# Mutating a minibinder against ferredoxin III

The target was a bacterial ferredoxin III, possibly a single domain of it: MITGLTKGGAEWTPQFATHLDQSKCIGCGRCYKVCPRNVLDLVERELDDDNDDEDDNMMVMSLANPADCIGCGSCGRVCPKDCYTYAPA

The starting design was a helical minibinder of 74 residues: PPSAAELKQMPYDERMAGALEMLDEVKDVSPELGALQQDILDGYLEKAKGDKELQDLVKIAMETHIDQMAKILQ

Co-folded model of the target and the binder:
């Protein structure tokens, strides 16, 4: 766990991605593109195939390797659907 | 150095330059936190290297990095 003191002497530690709500995810891939580690994996959604228009909701982001997270918060900042939950490790 | 709010209104190149200035100050405050923030910035630079679409996206992603550095400098 990385922690340190701010200029004013307060303790500071990064917030790590702990949960991704796949029901909100649209599979856009923005978070995958900006993540500096191999935390995320874009996978096919497990849905019935009776939907003829599959342009939306075919892909979903997976929090595949949360232990690799560096705590930058980028994934949440670029997510259009607010899928991420963060906490200290 | 520009404030976090000012940096968030700048285009990619100016935002990156200001982030580098903030990072230098963070390293003076805490070598350990500075090392983390350097790792994050290095990741952005590699992702966006020569790719203008990724630069636009990284510009948005950097807002959290800038906020973290601003908090560390308080």
């Amino acid at each position: 766990m990385i922690t340190g003191l701010t200029k004013g002497g307060a303790e500071w530690t990064p917030q790590f991605a702990t949960h991704l709500d796949q029901s909100k995810c649209i599979g856009c891939g923005r978070c995958y593109k900006v993540c500096p580690r191999n935390v995320l994996d874009l996978v096919e959604r497990e849905l019935d195939d009776d939907n003829d228009d599959e342009d939306d909701n075919m892909m979903v982001m997976s929090l595949a390797n949360p232990a690799d997270c560096i705590g930058c918060g980028s994934c949440g900042r670029v997510c259009p659907k607010d899928c991420y939950t963060y906490a200290p490790a | 150095p520009p404030s976090a709010a000012e940096l968030k209104q700048m285009p990619y190149d100016e935002r990156m330059a200001g982030a580098l200035e903030m990072l230098d100050e963070v390293k003076d405050v805490s070598p350990e936190l500075g090392a983390l923030q350097q790792d994050i910035l290095d990741g952005y630079l590699e992702k966006a290297k020569g790719d203008k679409e990724l630069q636009d996206l990284v510009k948005i992603a950097m807002e959290t990095h800038i906020d973290q550095m601003a908090k560390i400098l308080q």

Let's begin with the site. Binder helices 3 and 4 lay against the target's strand residue W12, its loop from I70 to G73, and a helical patch where V34 and V78 sat among the basic R30, K33 and R77. Every structure and effect you'll meet here came from computational prediction, and none was measured.

## L36E/L57Q

The first variant changed two leucines. Binder L36 rested on target I2, P14 and I70, and binder L57 on target R30, K33, V34 and V78. Predicted affinity fell sharply, and the starting design remained the running best. The binder could no longer be placed reliably. Polar groups probably suited these greasy patches poorly, though we can't apportion the blame.

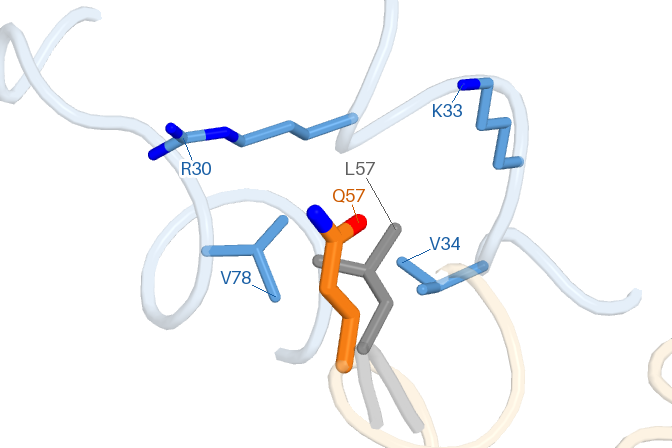
L57Q laid onto the earlier pose, with the old side chain gray, the new one orange, and target R30, K33, V34 and V78 blue. Each close-up shows one of several predicted models, with close polar atoms joined by dashes; the description keeps to bonds found in a majority of the models.

## E63D/L73K

In helix 4, E63 lay against target R77 and formed a salt bridge with it, while L73 only grazed target K7. The predicted effect was negative. D63 kept the bridge but lost the packing, perhaps because aspartate is one carbon shorter, and K73 stayed peripheral. Either mutation could have contributed.

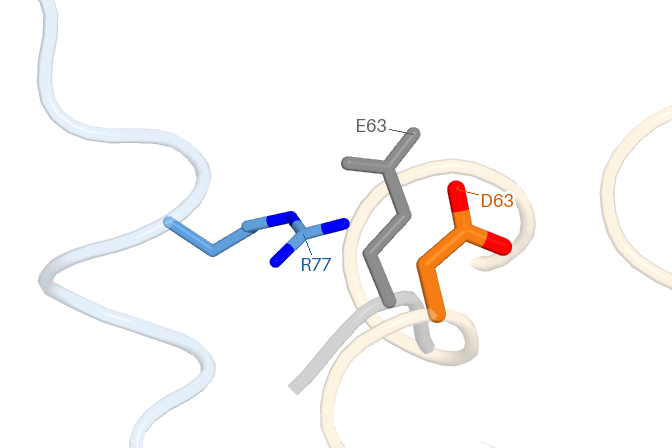
E63D beside target R77.

## L57K/V58I

Now back to binder L57, on the patch around target V34 and V78, together with its neighbor V58, which brushed V34. This variant came out far behind in the prediction, with no dependable binding arrangement. A plausible culprit was the lysine, which would bring positive charge to hydrophobic valines flanked by the target's R30 and K33.

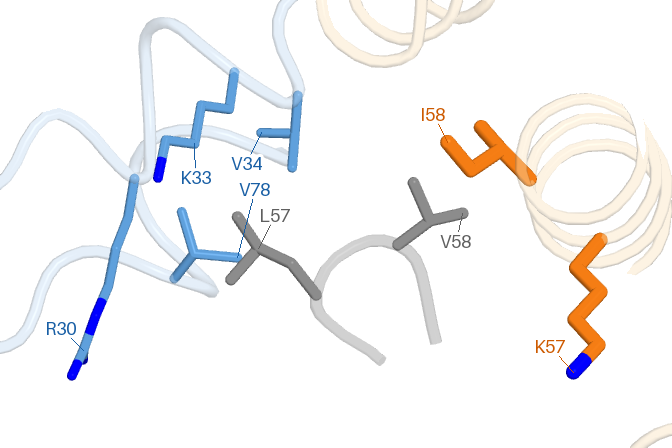
L57K/V58I laid onto the earlier pose, with target R30, K33, V34 and V78.

## R15M

What about binder R15, in helix 2, which had no lasting contact with the target? Methionine there was predicted to destabilize the complex. It made no lasting contact either, so the cause was presumably indirect, and the shifts elsewhere offered no clear explanation.

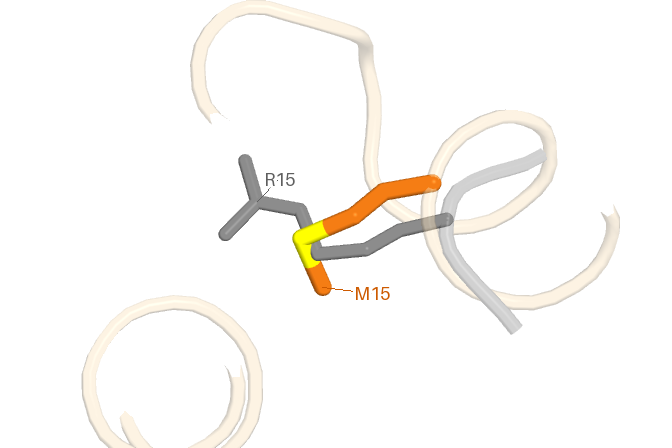
R15M, with no target residue near enough to draw.

## L33M/I72Y

Binder L33 and I72 both leaned on target W12. L33 also met target T3 and G4, and I72 shared a backbone hydrogen bond with target K7. Predicted affinity was essentially unchanged, so the starting design stayed. Y72 preserved the isoleucine's interactions, while M33 only skimmed W12. New packing by helix 3 on target V34 and P36 may have offset the losses.

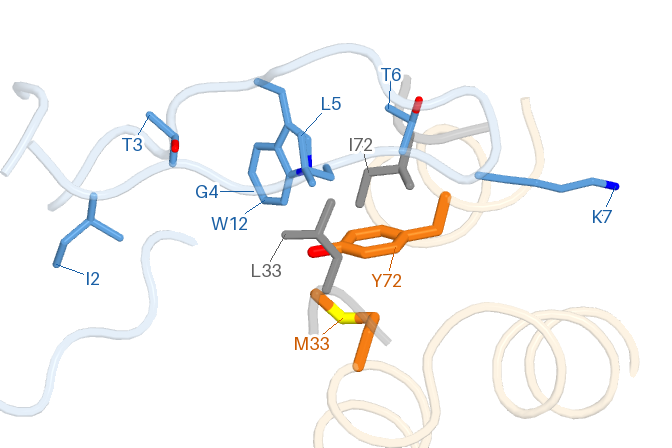
L33M/I72Y with target I2 through K7 and W12.

## A61G/K71A

Here two side chains in helix 4 were trimmed: A61, which sat against target V34 and S74, and K71, which lay on target W12. The variant came out ahead in the prediction and became the running best. The backbone of G61 hydrogen-bonded to S74, and A71 hardly reached target T6 and W12. Glycine usually costs helix stability, but less bulk may have let this helix settle better. This variant alone couldn't separate the two mutations.

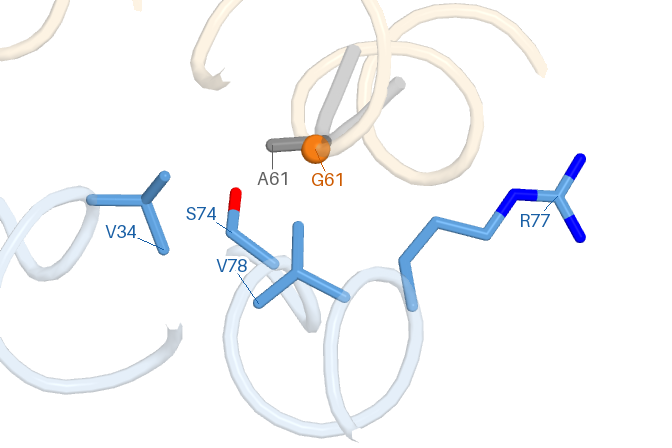
A61G with target V34, S74, R77 and V78.

## Y44F

Next, helix 3 lost the hydroxyl of Y44, a residue that hydrogen-bonded to target S74. Predicted affinity rose, and Y44F was carried forward with A61G/K71A. The phenylalanine nestled against target P36, C72 and S74. Even G61's hydrogen bond disappeared, which suggests that a well-seated nonpolar ring was worth more here than these polar links.

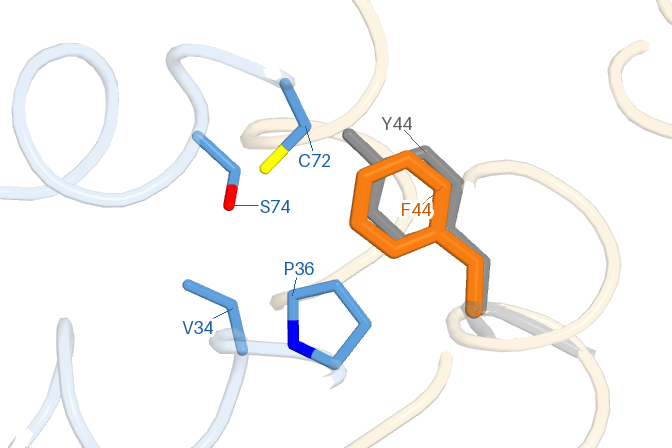
Y44F with target V34, P36, C72 and S74.

## L33P/L73F

Binder L33 now touched target G4 and W12, and L73 was still at the fringe near target K7. Replacing them had a strongly negative predicted effect, and no trustworthy pose emerged. Proline lacks the backbone hydrogen that helices rely on, so it may have disturbed helix 3, although F73 wasn't tested separately.

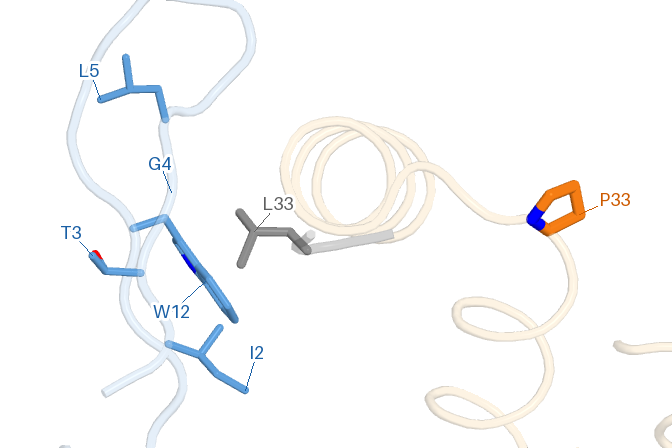
L33P laid onto the earlier pose, with target I2 through L5 and W12.

## A71K

This variant restored lysine at binder position 71, where alanine made only glancing contact with target T6 and W12. It was predicted to destabilize the complex greatly. The lysine engaged them no better, and elsewhere binder E63 lost its salt bridge to target R77 and F44 its packing on target S74. So K71A probably contributed to the earlier gain, perhaps through how the helix sat.

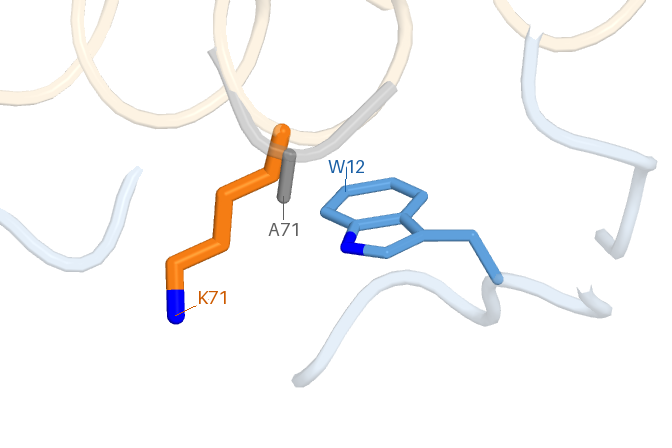
A71K beside target W12.

## E63D

Here E63D came alone, shortening the binder glutamate that both lay along target R77 and paired with its charge. Predicted affinity fell. Once again the salt bridge survived and the packing went, now with no changes elsewhere. Apparently length mattered as well as charge.

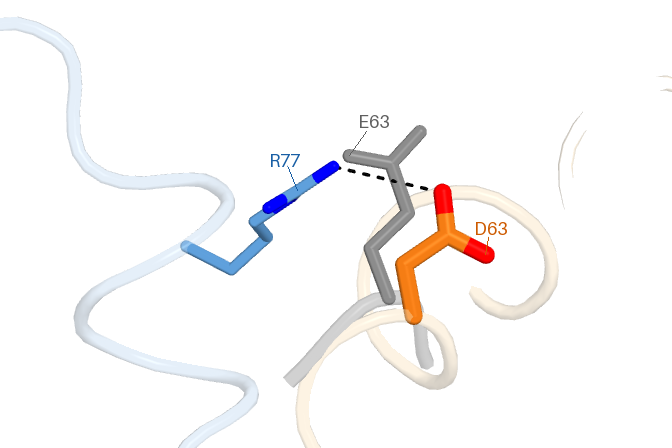
E63D next to target R77.

## Q68I/I72A

Both of these helix 4 residues rested on target W12. Q68 also hydrogen-bonded to the backbone of target G71 and C72, and I72's backbone to that of target K7. The prediction put this variant far behind and left its placement uncertain. Isoleucine's side chain can't form hydrogen bonds and alanine offers a ring little cover, so both may have hurt.

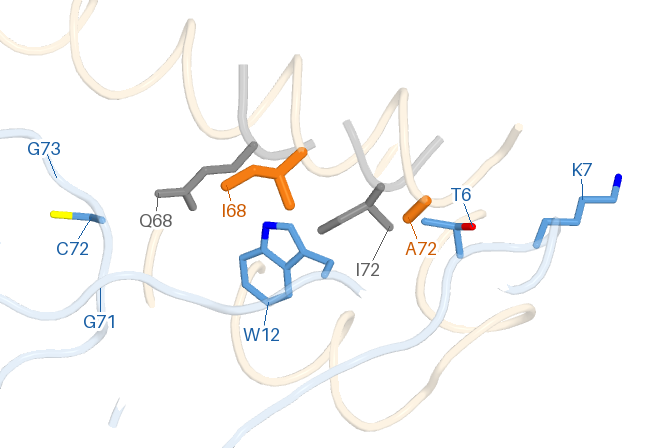
Q68I/I72A laid onto the earlier pose, with target T6, K7, W12 and G71 through G73.

## Q37I/Q68R

This time binder Q68, spanning target W12 and the G71–C72 backbone, became arginine, while Q37, which brushed W12 from helix 3, became isoleucine. Predicted affinity fell steeply. Yet R68 kept the hydrogen bonds and the W12 packing, while I37 had no persistent partner. Binder V29, L33 and L36 each gave up some packing, hinting at a shifted fit that we can't pin on either mutation.

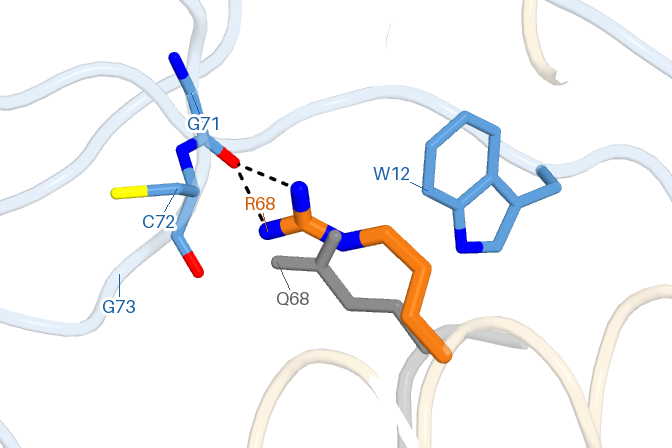
Q68R with target W12, G71, C72 and G73.

## D39E/L57M

In helix 3, D39 scarcely reached target R37 and I70. In helix 4, L57 covered target R30, K33, V34 and V78. Mutating the pair was predicted to stabilize the complex, and both mutations joined the running best. E39 formed a salt bridge with R37, M57 kept the leucine's partners, and binder E53 gained a bridge to K33. Glutamate's reach and methionine's flexibility are both plausible reasons.

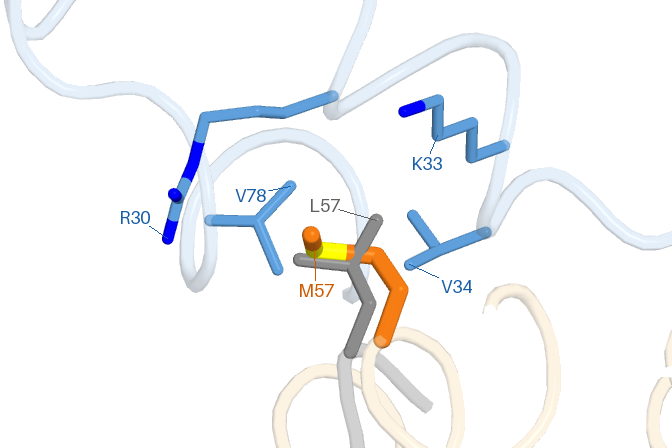
L57M with target R30, K33, V34 and V78.

## L54S

Binder L54, in helix 4, lay against target K33. With serine in its place, the predicted effect was negative. S54 made only faint contact, and a new salt bridge from binder D51 to K33 didn't make up the difference. Remember that lysine has a long hydrocarbon stem, which leucine probably covered better.

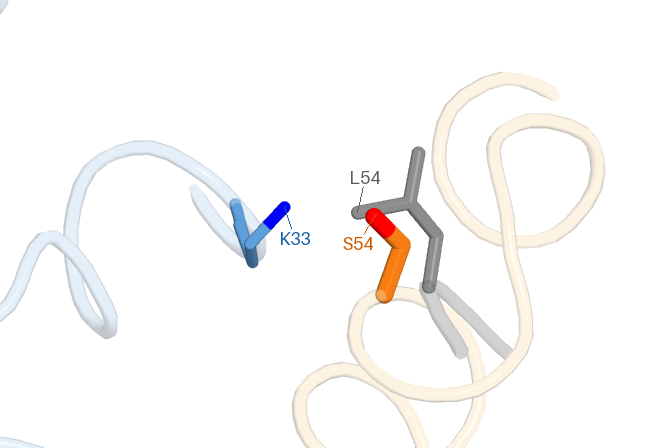
L54S beside target K33.

## K47W

From helix 3, K47 hydrogen-bonded to the backbone of target Y32 and C35 and leaned on target K33. Tryptophan came out far behind in the prediction. It found a hydrogen bond to K33's backbone and packing on target C35 and P36, but binder M57 lost hold of target R30 and V78. The bulky ring may have pried the neighboring interface loose.

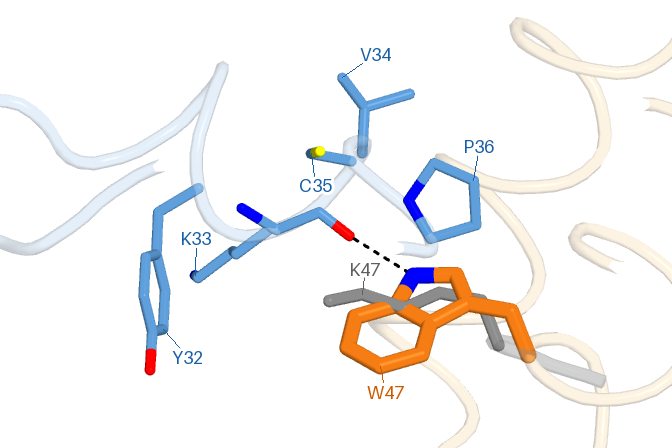
K47W with target Y32 through P36.

## M57L/G61A

Two binder positions then returned to their starting residues. M57 sat on target R30, K33, V34 and V78, and G61 lightly touched target V34, S74, R77 and V78. The predicted effect was large and negative. L57 kept the same partners and A61 pressed on V34 and S74, but binder K47, E53 and I60 each lost an interaction. Methionine, glycine or both presumably allowed a better fit around them.

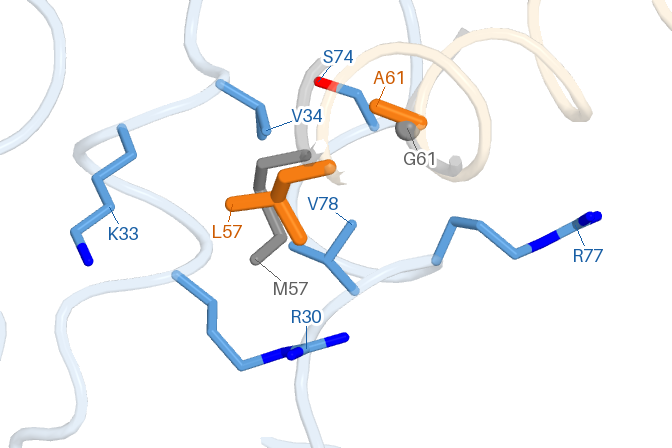
M57L/G61A with target R30, K33, V34, S74, R77 and V78.

## V29A

Binder V29, in helix 2, met target T6 and K7. Alanine was about neutral in the prediction, and the running best kept its valine. A29 still touched K7, and a new hydrogen bond from binder S30 to the backbone of target L5 may have balanced the loss of T6.

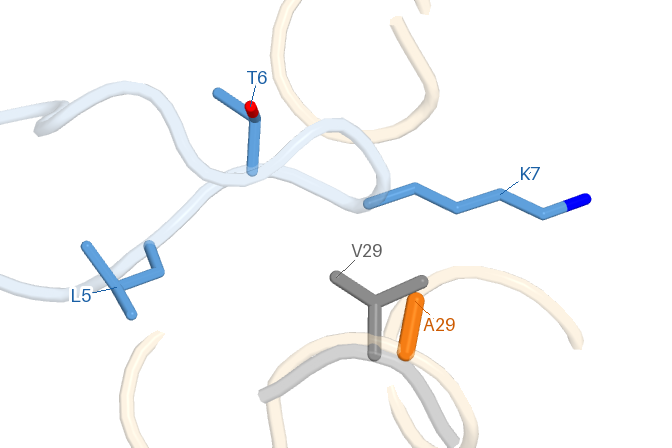
V29A with target L5, T6 and K7.

## What this target wants

The best design overall carried D39E/Y44F/L57M/A61G/K71A and came out far ahead of the start, with a confidently predicted interface: PPSAAELKQMPYDERMAGALEMLDEVKDVSPELGALQQEILDGFLEKAKGDKELQDMVKIGMETHIDQMAAILQ

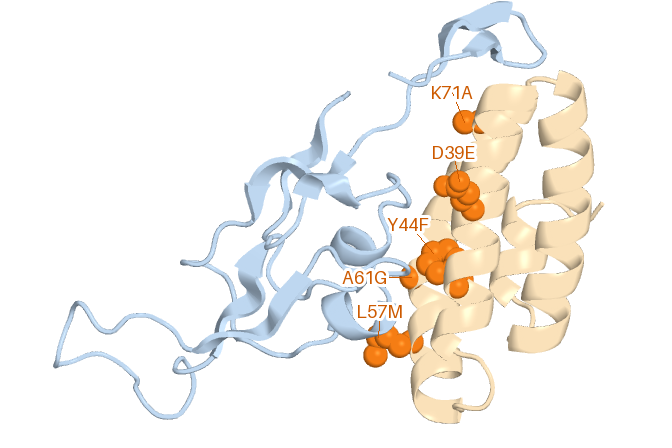
The final complex, with the target pale blue, the binder pale orange and the mutated side chains as orange spheres.

So what should you take away? The predictions favored hydrophobic binder residues through the middle: L36 and I40 near target I70, phenylalanine at 44 against target P36 and C72, leucine at 54 on target K33, and methionine at 57 over target V34 and V78. They also favored small residues at 61 and 71, although G61, like M57 and E39, was never tested alone.

Around that core, they favored binder glutamates at 39 and 63, long enough to engage target R37 and R77, with K47 and Q68 bonding to the target's backbone and L33 and I72 covering target W12. The binder tolerated V29A and L33M/I72Y.

Judging by the predictions, avoid tryptophan at 47, serine at 54, aspartate at 63, lysine at 71 and even methionine at 15, outside the interface. The paired mutations also cautioned against polar residues at 36 and 57, proline in helix 3, and replacing Q68. Above all, check the whole interface, because a new contact in one place often came with losses in another.